# Mutations in a minibinder against Immunity protein 50

The target was Immunity protein 50 of a polymorphic toxin system from Streptosporangiaceae.

Target sequence: MGDDRYPGRLVLPLSFPGRRFRMWSYLPTHSELVLRTEFDPSAPHIELLFKPVHRIDLPVTMDGGLIIDVGDHPADDANTAVTFTVANDHFTGHVIADHLLLREEQRAKYSPFSLFHGYLRSDFTR

Starting minibinder sequence: MIYDLILKHKGKEYIIYKIQEVEDGIKFTVEYEGEETDLFFSEEALRQADKENSLRIVLKKRN

Predicted complex (target, then binder):
């Protein structure tokens, strides 16, 4: 996160009590993973973007809340990647990626577009 | 670097080509044993799979 044009650094852990998340998209060309909340017009729409992603191990759906934190790094990790722990009371999962971004928005209607639309085309490199 | 996105379900592994959120669940377009096919999981099936921890996605480097 060295580019001032991006949102500020996230403070971990992130907690989303009671929310239902799901695997929404993975874009292999840019190694981008998006998790999003199930559509609910009465609650904020939340998206988590990991990029670039090096490892994923998650359930397809994540019901009952979500906590995102930094996990222990093996001594033999040699790059700038972060191991993100993705968990709730029912599962533990992991995403290894360089960055995690968060966007929230109230939505009255379902949208097939990510809150990161346009951003997912590697605009970071400018 | 080439990666495979793998759907793991009840001891089977499928290479995912596409994930589609549809009205009543999620449809995966996958390859299994050389054959391309669609797998559909209703919202009820997704909830049951979550309780069983029987439906996961893993990203692995291709050797």
């Amino acid at each position: 996160m060295g580019d001032d044009r991006y949102p500020g650094r996230l403070v971990l852990p992130l907690s989303f009590p009671g929310r239902r998340f799901r695997m929404w998209s993975y874009l292999p060309t840019h190694s981008e993973l998006v998790l999003r909340t199930e559509f609910d017009p009465s609650a904020p729409h939340i998206e988590l973007l990991f990029k670039p992603v090096h490892r994923i191990d998650l359930p397809v759906t994540m019901d009952g809340g979500l906590i995102i934190d930094v996990g222990d790094h093996p001594a033999d990790d040699a790059n700038t990647a972060v191991t993100f722990t993705v968990a709730n009371d029912h599962f533990t999962g992991h995403v290894i990626a360089d960055h995690l971004l968060l966007r929230e928005e109230q939505r009255a209607k379902y949208s097939p577009f990510s809150l990161f639309h346009g951003y997912l085309r590697s605009d970071f490199t400018r | 670097m080439i990666y495979d996105l793998i759907l793991k379900h009840k001891g089977k592994e499928y290479i995912i080509y596409k994930i589609q959120e549809v009205e009543d669940g999620i449809k995966f377009t996958v390859e299994y044993e050389g054959e391309e096919t669609d797998l559909f999981f209703s919202e009820e099936a997704l909830r049951q799979a979550d309780k069983e921890n029987s439906l996961r996605i893993v990203l692995k480097k291709r050797n």

All structures and effects described here were computed, and none was measured by experiment.

## D50Q

The D50Q mutant was predicted to outperform the starting design. In binder helix 1, D50 had only grazed target residues T61, M62 and D63. Glutamine hydrogen-bonded to T61 and the backbone of D63, and packed against M62 and D63. The longer, neutral side chain probably reached this loop more easily, without bringing a negative charge near its aspartate. The mutation was carried forward.

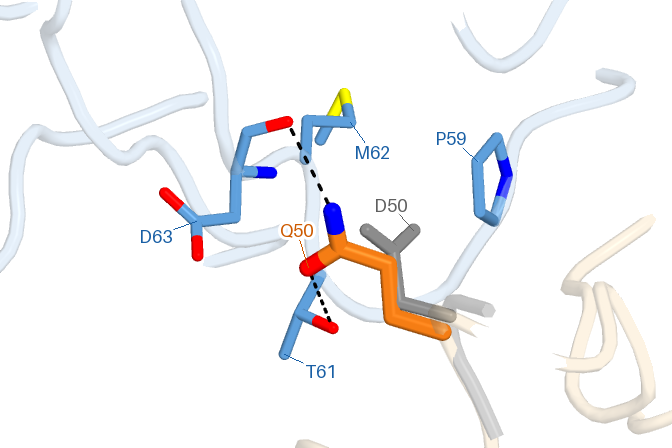
D50Q beside target P59, T61, M62 and D63, with the old side chain in gray, the new one in orange and target residues in blue. These views use one predicted model apiece and draw its polar contacts as dashes; the discussion ignores those that don't recur across predictions.

## K18E

In the predictions, K18E appeared to compromise binding. K18, in binder strand 2, had made only glancing contact with target F124, and glutamate made no steady contact. Binder L5 and I16 also lost their packing on F124, and binder Y17 lost its backbone hydrogen bond to target R126, although binder E21 gained contact with target W24. The charge reversal may have unsettled the hold on the target's C-terminal tail. K18 was retained.

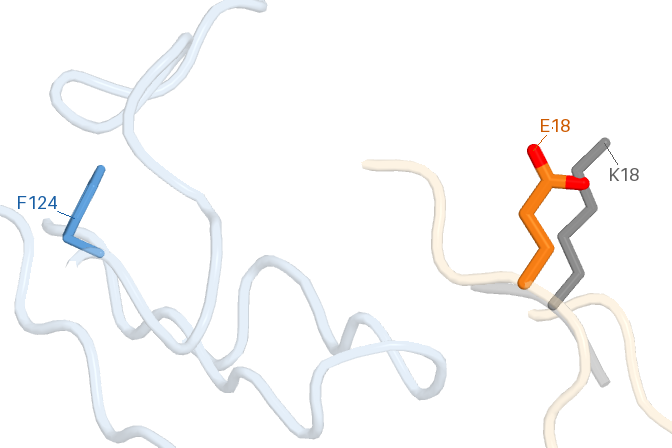
K18E shown with target F124.

## L5K

L5K left the best design so far as much the better predicted binder. From binder strand 1, leucine had rested against target M23, Y26 and F124, whereas lysine kept only Y26. The tail contacts of binder I16 and Y17 were also lost. A charged group was probably costly among these methionine and aromatic side chains, and the mutant was dropped.

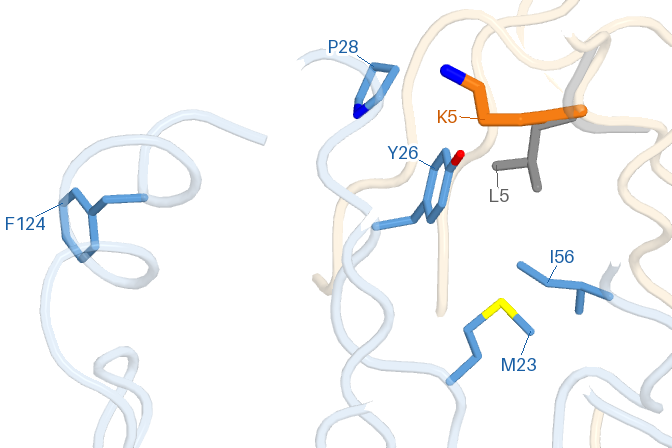
L5K among target M23, Y26, P28, I56 and F124.

## R56Q

Introducing R56Q gave a decline in predicted binding. R56, in binder strand 5, had formed a salt bridge with target D57 and a hydrogen bond to the backbone of target T92. Glutamine preserved the packing on target L58 and P59, but offered D57 only a hydrogen bond and no longer bonded to T92. Several contacts with the target's tail disappeared too. Both the charge and the reach of arginine seemed useful, and R56 stayed.

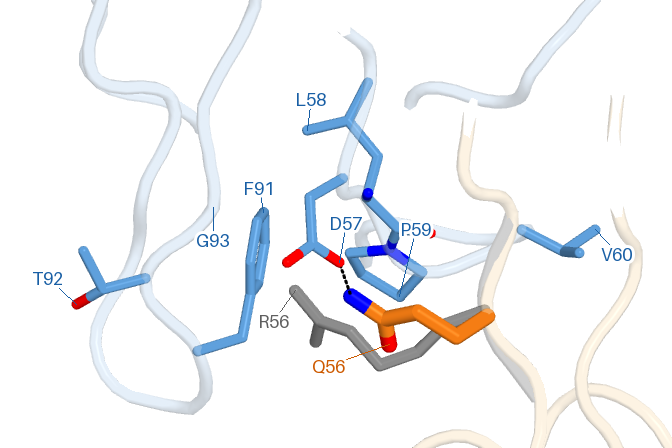
R56Q with target D57, L58, P59, T92 and their neighbours.

## Y3W, I16A and E21P

The combination of Y3W, I16A and E21P was predicted to fall far short of the best design so far. In binder strand 1, W3 lay against target H54 as tyrosine had. In strand 2, A16 lost the contact with target F124, while P21 exchanged salt bridges to target R22 and R121 and a hydrogen bond to target Y110 for packing on target W24.

The binder also shifted, bringing its K18 onto target L27 and its I19 onto target S25 and Y26, while its Y17 left target R126. The decline could not be assigned to any one mutation, and the set was discarded.

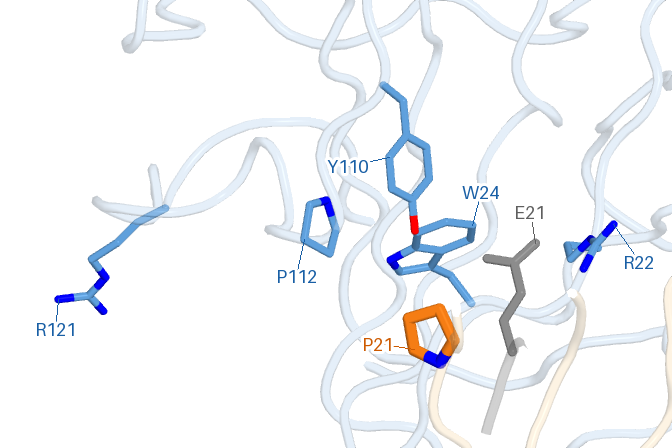
E21P with target R22, W24, Y110, P112 and R121.

## L46I

As modelled, L46I appeared to compromise binding severely. Both leucine and isoleucine at this position in binder helix 1 touched target T61, so the contacts did not explain the large effect. Leucine was kept.

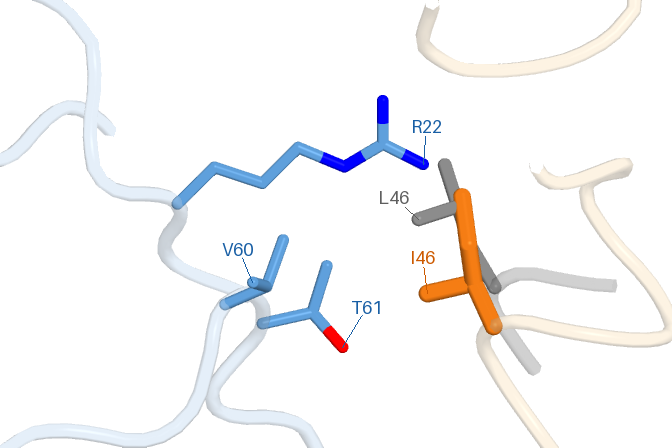
L46I near target R22, V60 and T61.

## E43R

Against E43R, the best design so far was expected to remain the better binder by a wide margin. E43, in binder helix 1, had formed a salt bridge with target R22, but arginine found no steady partner. Binder I16 also lost target F124. Repulsion was a likely cause, since the mutation placed a positive charge in the region of target R20 and R22. It was not adopted.

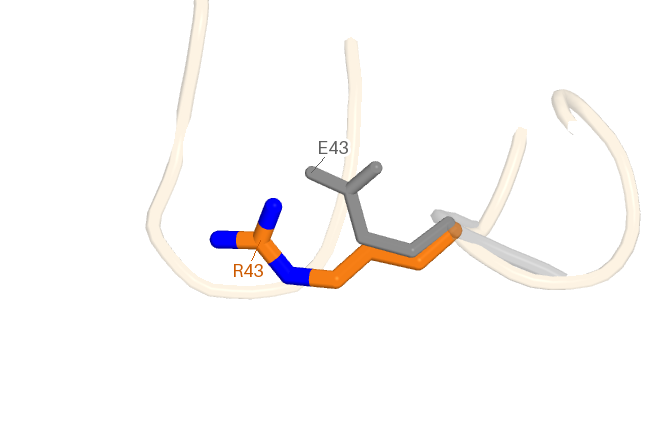
E43R with the old binder laid onto the new pose and no target residue close enough to be drawn.

## L55Y

Introducing L55Y brought a steep decline in predicted binding. L55, in binder strand 5, had engaged target V60 through both a backbone hydrogen bond and packing. The mutant could not be placed on the target with confidence, so its contacts were unknown. The aromatic ring may have been too bulky where the two backbones met. L55 was retained.

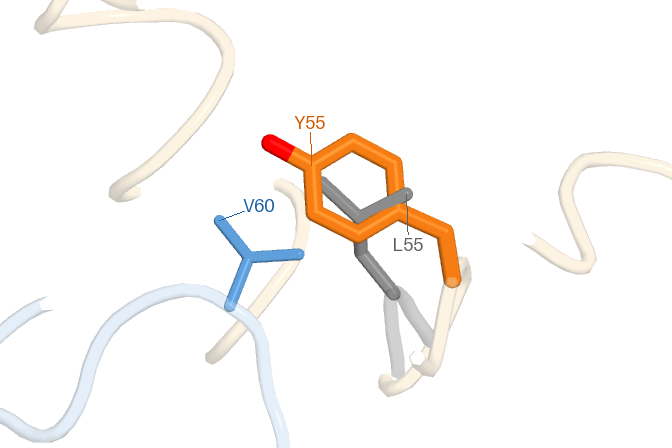
L55Y shown with target V60.

## I19F, E21P and A49G

Together, I19F, E21P and A49G were predicted to outperform the best design so far. In binder strand 2, I19 had touched target F124, whereas phenylalanine lay across the target strand at M23, W24 and S25. P21 again traded the polar contacts of glutamate for packing on target W24. Position 49, in helix 1, had no steady contact before or after. Elsewhere, binder E43 gained a salt bridge to target R20, binder L46 moved from target T61 to V60, and binder Y17 lost its backbone bond to target R126.

The rings of F19 and P21 plausibly formed a nonpolar surface suited to the area around target W24, although their contributions were not separated. All three mutations were carried forward, including one that had earlier belonged to a losing set.

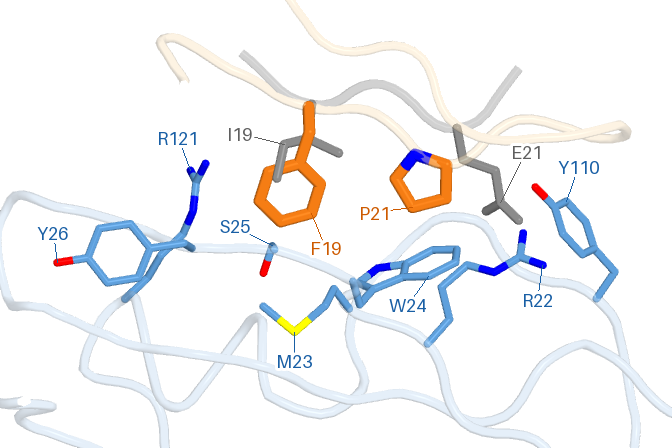
I19F and E21P with target R22, M23, W24, S25, Y26, Y110 and R121.

## L59W

In the computed comparison, L59W appeared to weaken binding. L59, in binder strand 5, had nestled among target Y26, V53, R55 and I56. Tryptophan kept R55 and I56, including the backbone bond to I56, but left Y26 and V53 to pack on target H54 and hydrogen-bond to its backbone. The binder shifted and gained some contacts, while its I26, E43 and L46 lost theirs with target R22, R20 and V60, respectively. The larger ring probably could not fit without displacing the binder. L59 stayed.

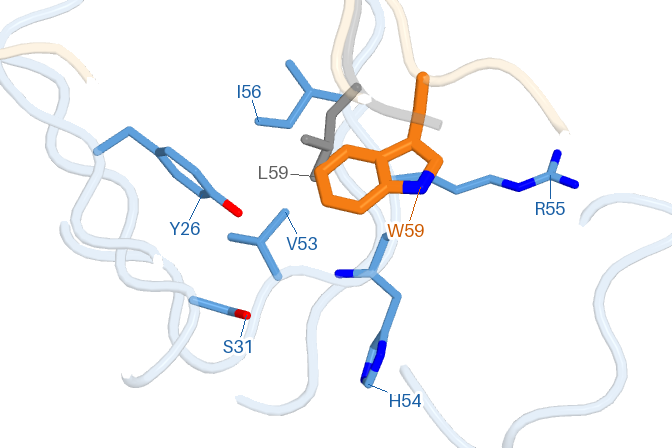
L59W among target Y26, S31, V53, H54, R55 and I56.

## L55I

L55I left the best design so far as by far the stronger predicted binder. Isoleucine only brushed target P59 and V60, and the backbone hydrogen bond to V60 was gone. Neighbouring binder R56 lost its bond to the backbone of target D57, and binder E43 lost its salt bridge to target R20. Branching close to the backbone may have disturbed the pairing of strand 5 with the target. Taken with L55Y, this suggested a need for leucine's particular shape, and the mutation was rejected.

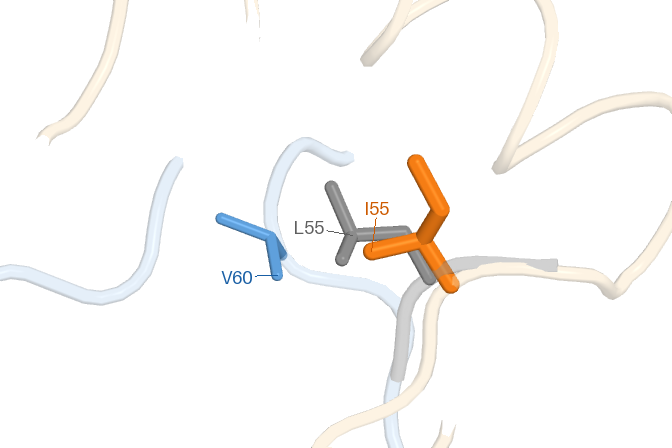
L55I shown with target V60.

## F19I, P21E and Q50Y

Introducing F19I, P21E and Q50Y produced a large drop in predicted binding. The first two restored the original strand 2 residues, removing the rings that had covered target M23, W24 and S25. The third replaced the helix 1 glutamine that had bonded to the backbone of target D63. No reliable binding arrangement emerged, and the effect of the tyrosine could not be separated from that of the reversions. None was kept.

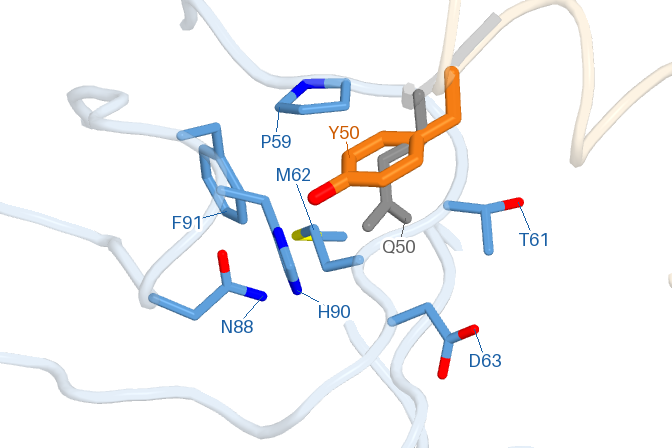
Q50Y with target P59, T61, M62, D63, N88, H90 and F91.

## F19L

The F19L mutant was predicted to underperform the best design so far. Phenylalanine in binder strand 2 had spanned target M23, W24 and S25, but leucine reached only M23. Because this mutation was made alone, it supported the inference that a broad aromatic face covered this strand better than a smaller aliphatic group. F19 was retained.

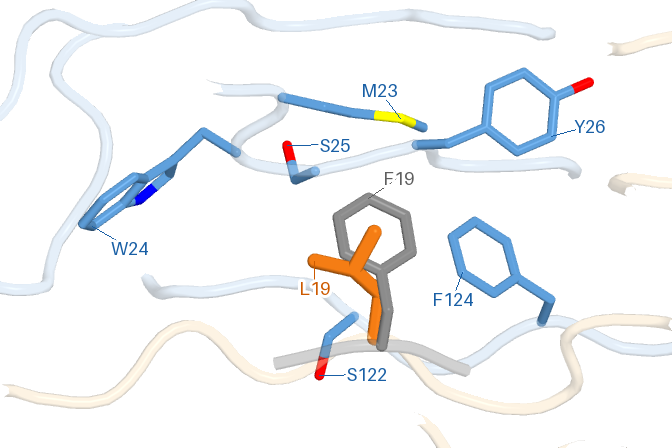
F19L with target M23, W24, S25, Y26, S122 and F124.

## P21I, V22L and L46M

In the models, P21I, V22L and L46M together appeared to compromise binding. In binder strand 2, I21 kept the contact with target W24 and added target R22 and S122, while L22 lost valine's faint contact with R22. In helix 1, M46 touched target R22 and T61 as well as V60. Binder Y17 and F19 also gained backbone hydrogen bonds to the target's tail. These mostly added contacts did not account for the poorer outcome, and the set was dropped.

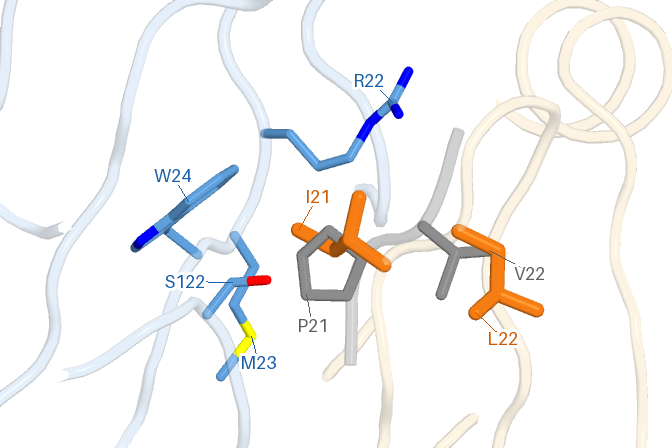
P21I and V22L with target R22, M23, W24 and S122.

## Y3I, E43D and L55Y

Against Y3I, E43D and L55Y, the best design so far was expected to bind far better. Binder Y3 had rested on target H54, E43 had paired with target R20 and R22, and L55 had held target V60. The mutant's placement was too uncertain to assign new contacts. L55Y alone had caused a similar failure in an earlier design and may have sufficed here, so little could be learned about the other two. All three were discarded.

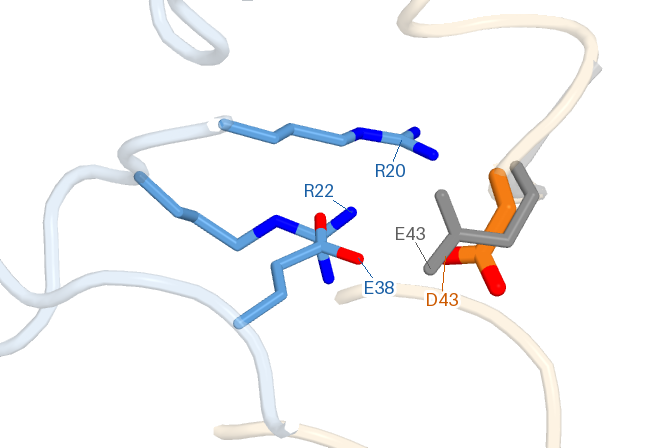
E43D with target R20, R22 and E38, the mutant laid onto the earlier design's pose.

## E43N

Introducing E43N gave an improvement in predicted binding. Glutamate in binder helix 1 had formed salt bridges with target R20 and R22, but had also sat near the like charge of target E38. Asparagine hydrogen-bonded to R22, and binder L46 and Q50 both gained packing on target T61. A neutral amide seemed to suit this patch of mixed charge, where glutamate faced an acid and arginine would have faced other arginines. The mutation was carried forward.

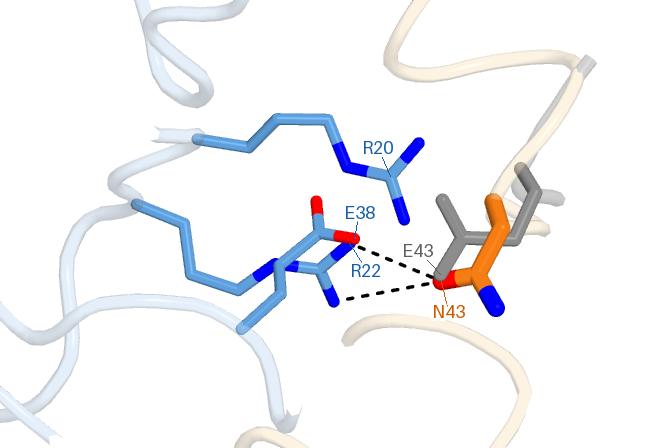
E43N beside target R20, R22 and E38.

## L55W, R56F and V58Y

The mutant combining L55W, R56F and V58Y was predicted to underperform the best design so far by a wide margin. All three lay in binder strand 5, where L55 had engaged target V60, R56 had bonded to target D57 and T92, and V58 had leaned on D57. No dependable model of the complex was obtained. The result agreed with the earlier costs of enlarging L55 and neutralizing R56, though it isolated neither. The mutations were not kept.

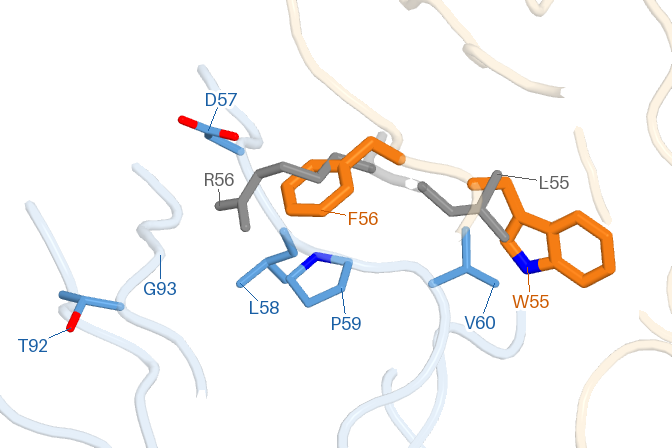
R56F and L55W with target D57, L58, P59, V60, T92 and G93.

## The design with I19F, E21P, E43N, A49G and D50Q

The best design overall was the one obtained on adding E43N. It was predicted to bind far better than the starting design, and its interface was modelled with confidence.

Final sequence: MIYDLILKHKGKEYIIYKFQPVEDGIKFTVEYEGEETDLFFSNEALRQGQKENSLRIVLKKRN

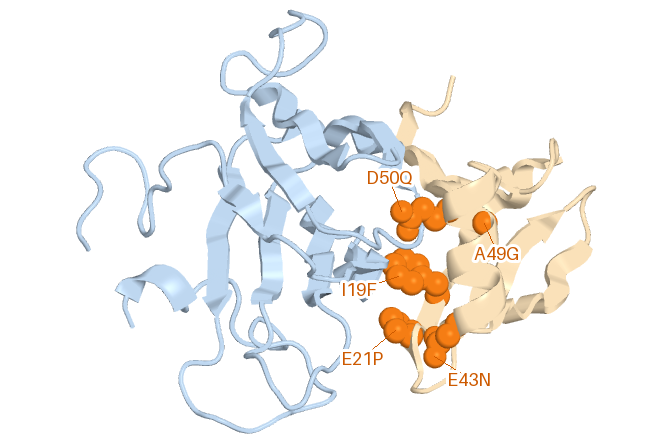
The final complex, with the target in pale blue, the binder in pale orange and side chains that differ from the start as orange spheres.

## What the predictions favored

The predictions favored a binder whose strand 5 paired with the target backbone, joining binder L55, I57 and L59 to target V60, L58 and I56. Position 55 called for leucine, with both tyrosine and isoleucine strongly disfavored. Arginine at 56 suited target D57 better than glutamine, and leucine at 59 fitted better than tryptophan.

Beside this pairing, the target stretch from M23 to Y26 favored nonpolar cover, with leucine at binder position 5 and phenylalanine at 19. Proline at 21 sat on target W24, though it, like G49, was never tested alone. In binder helix 1, the predictions favored leucine at 46 and neutral amides on either side: asparagine at 43 for target R22, and glutamine at 50 for the target loop from T61 to D63.

The changes to avoid, by these predictions, were bulky aromatics at binder positions 55 and 59, isoleucine in place of leucine at 46 or 55, a positive charge at 5 or 43, and charge reversal at 18.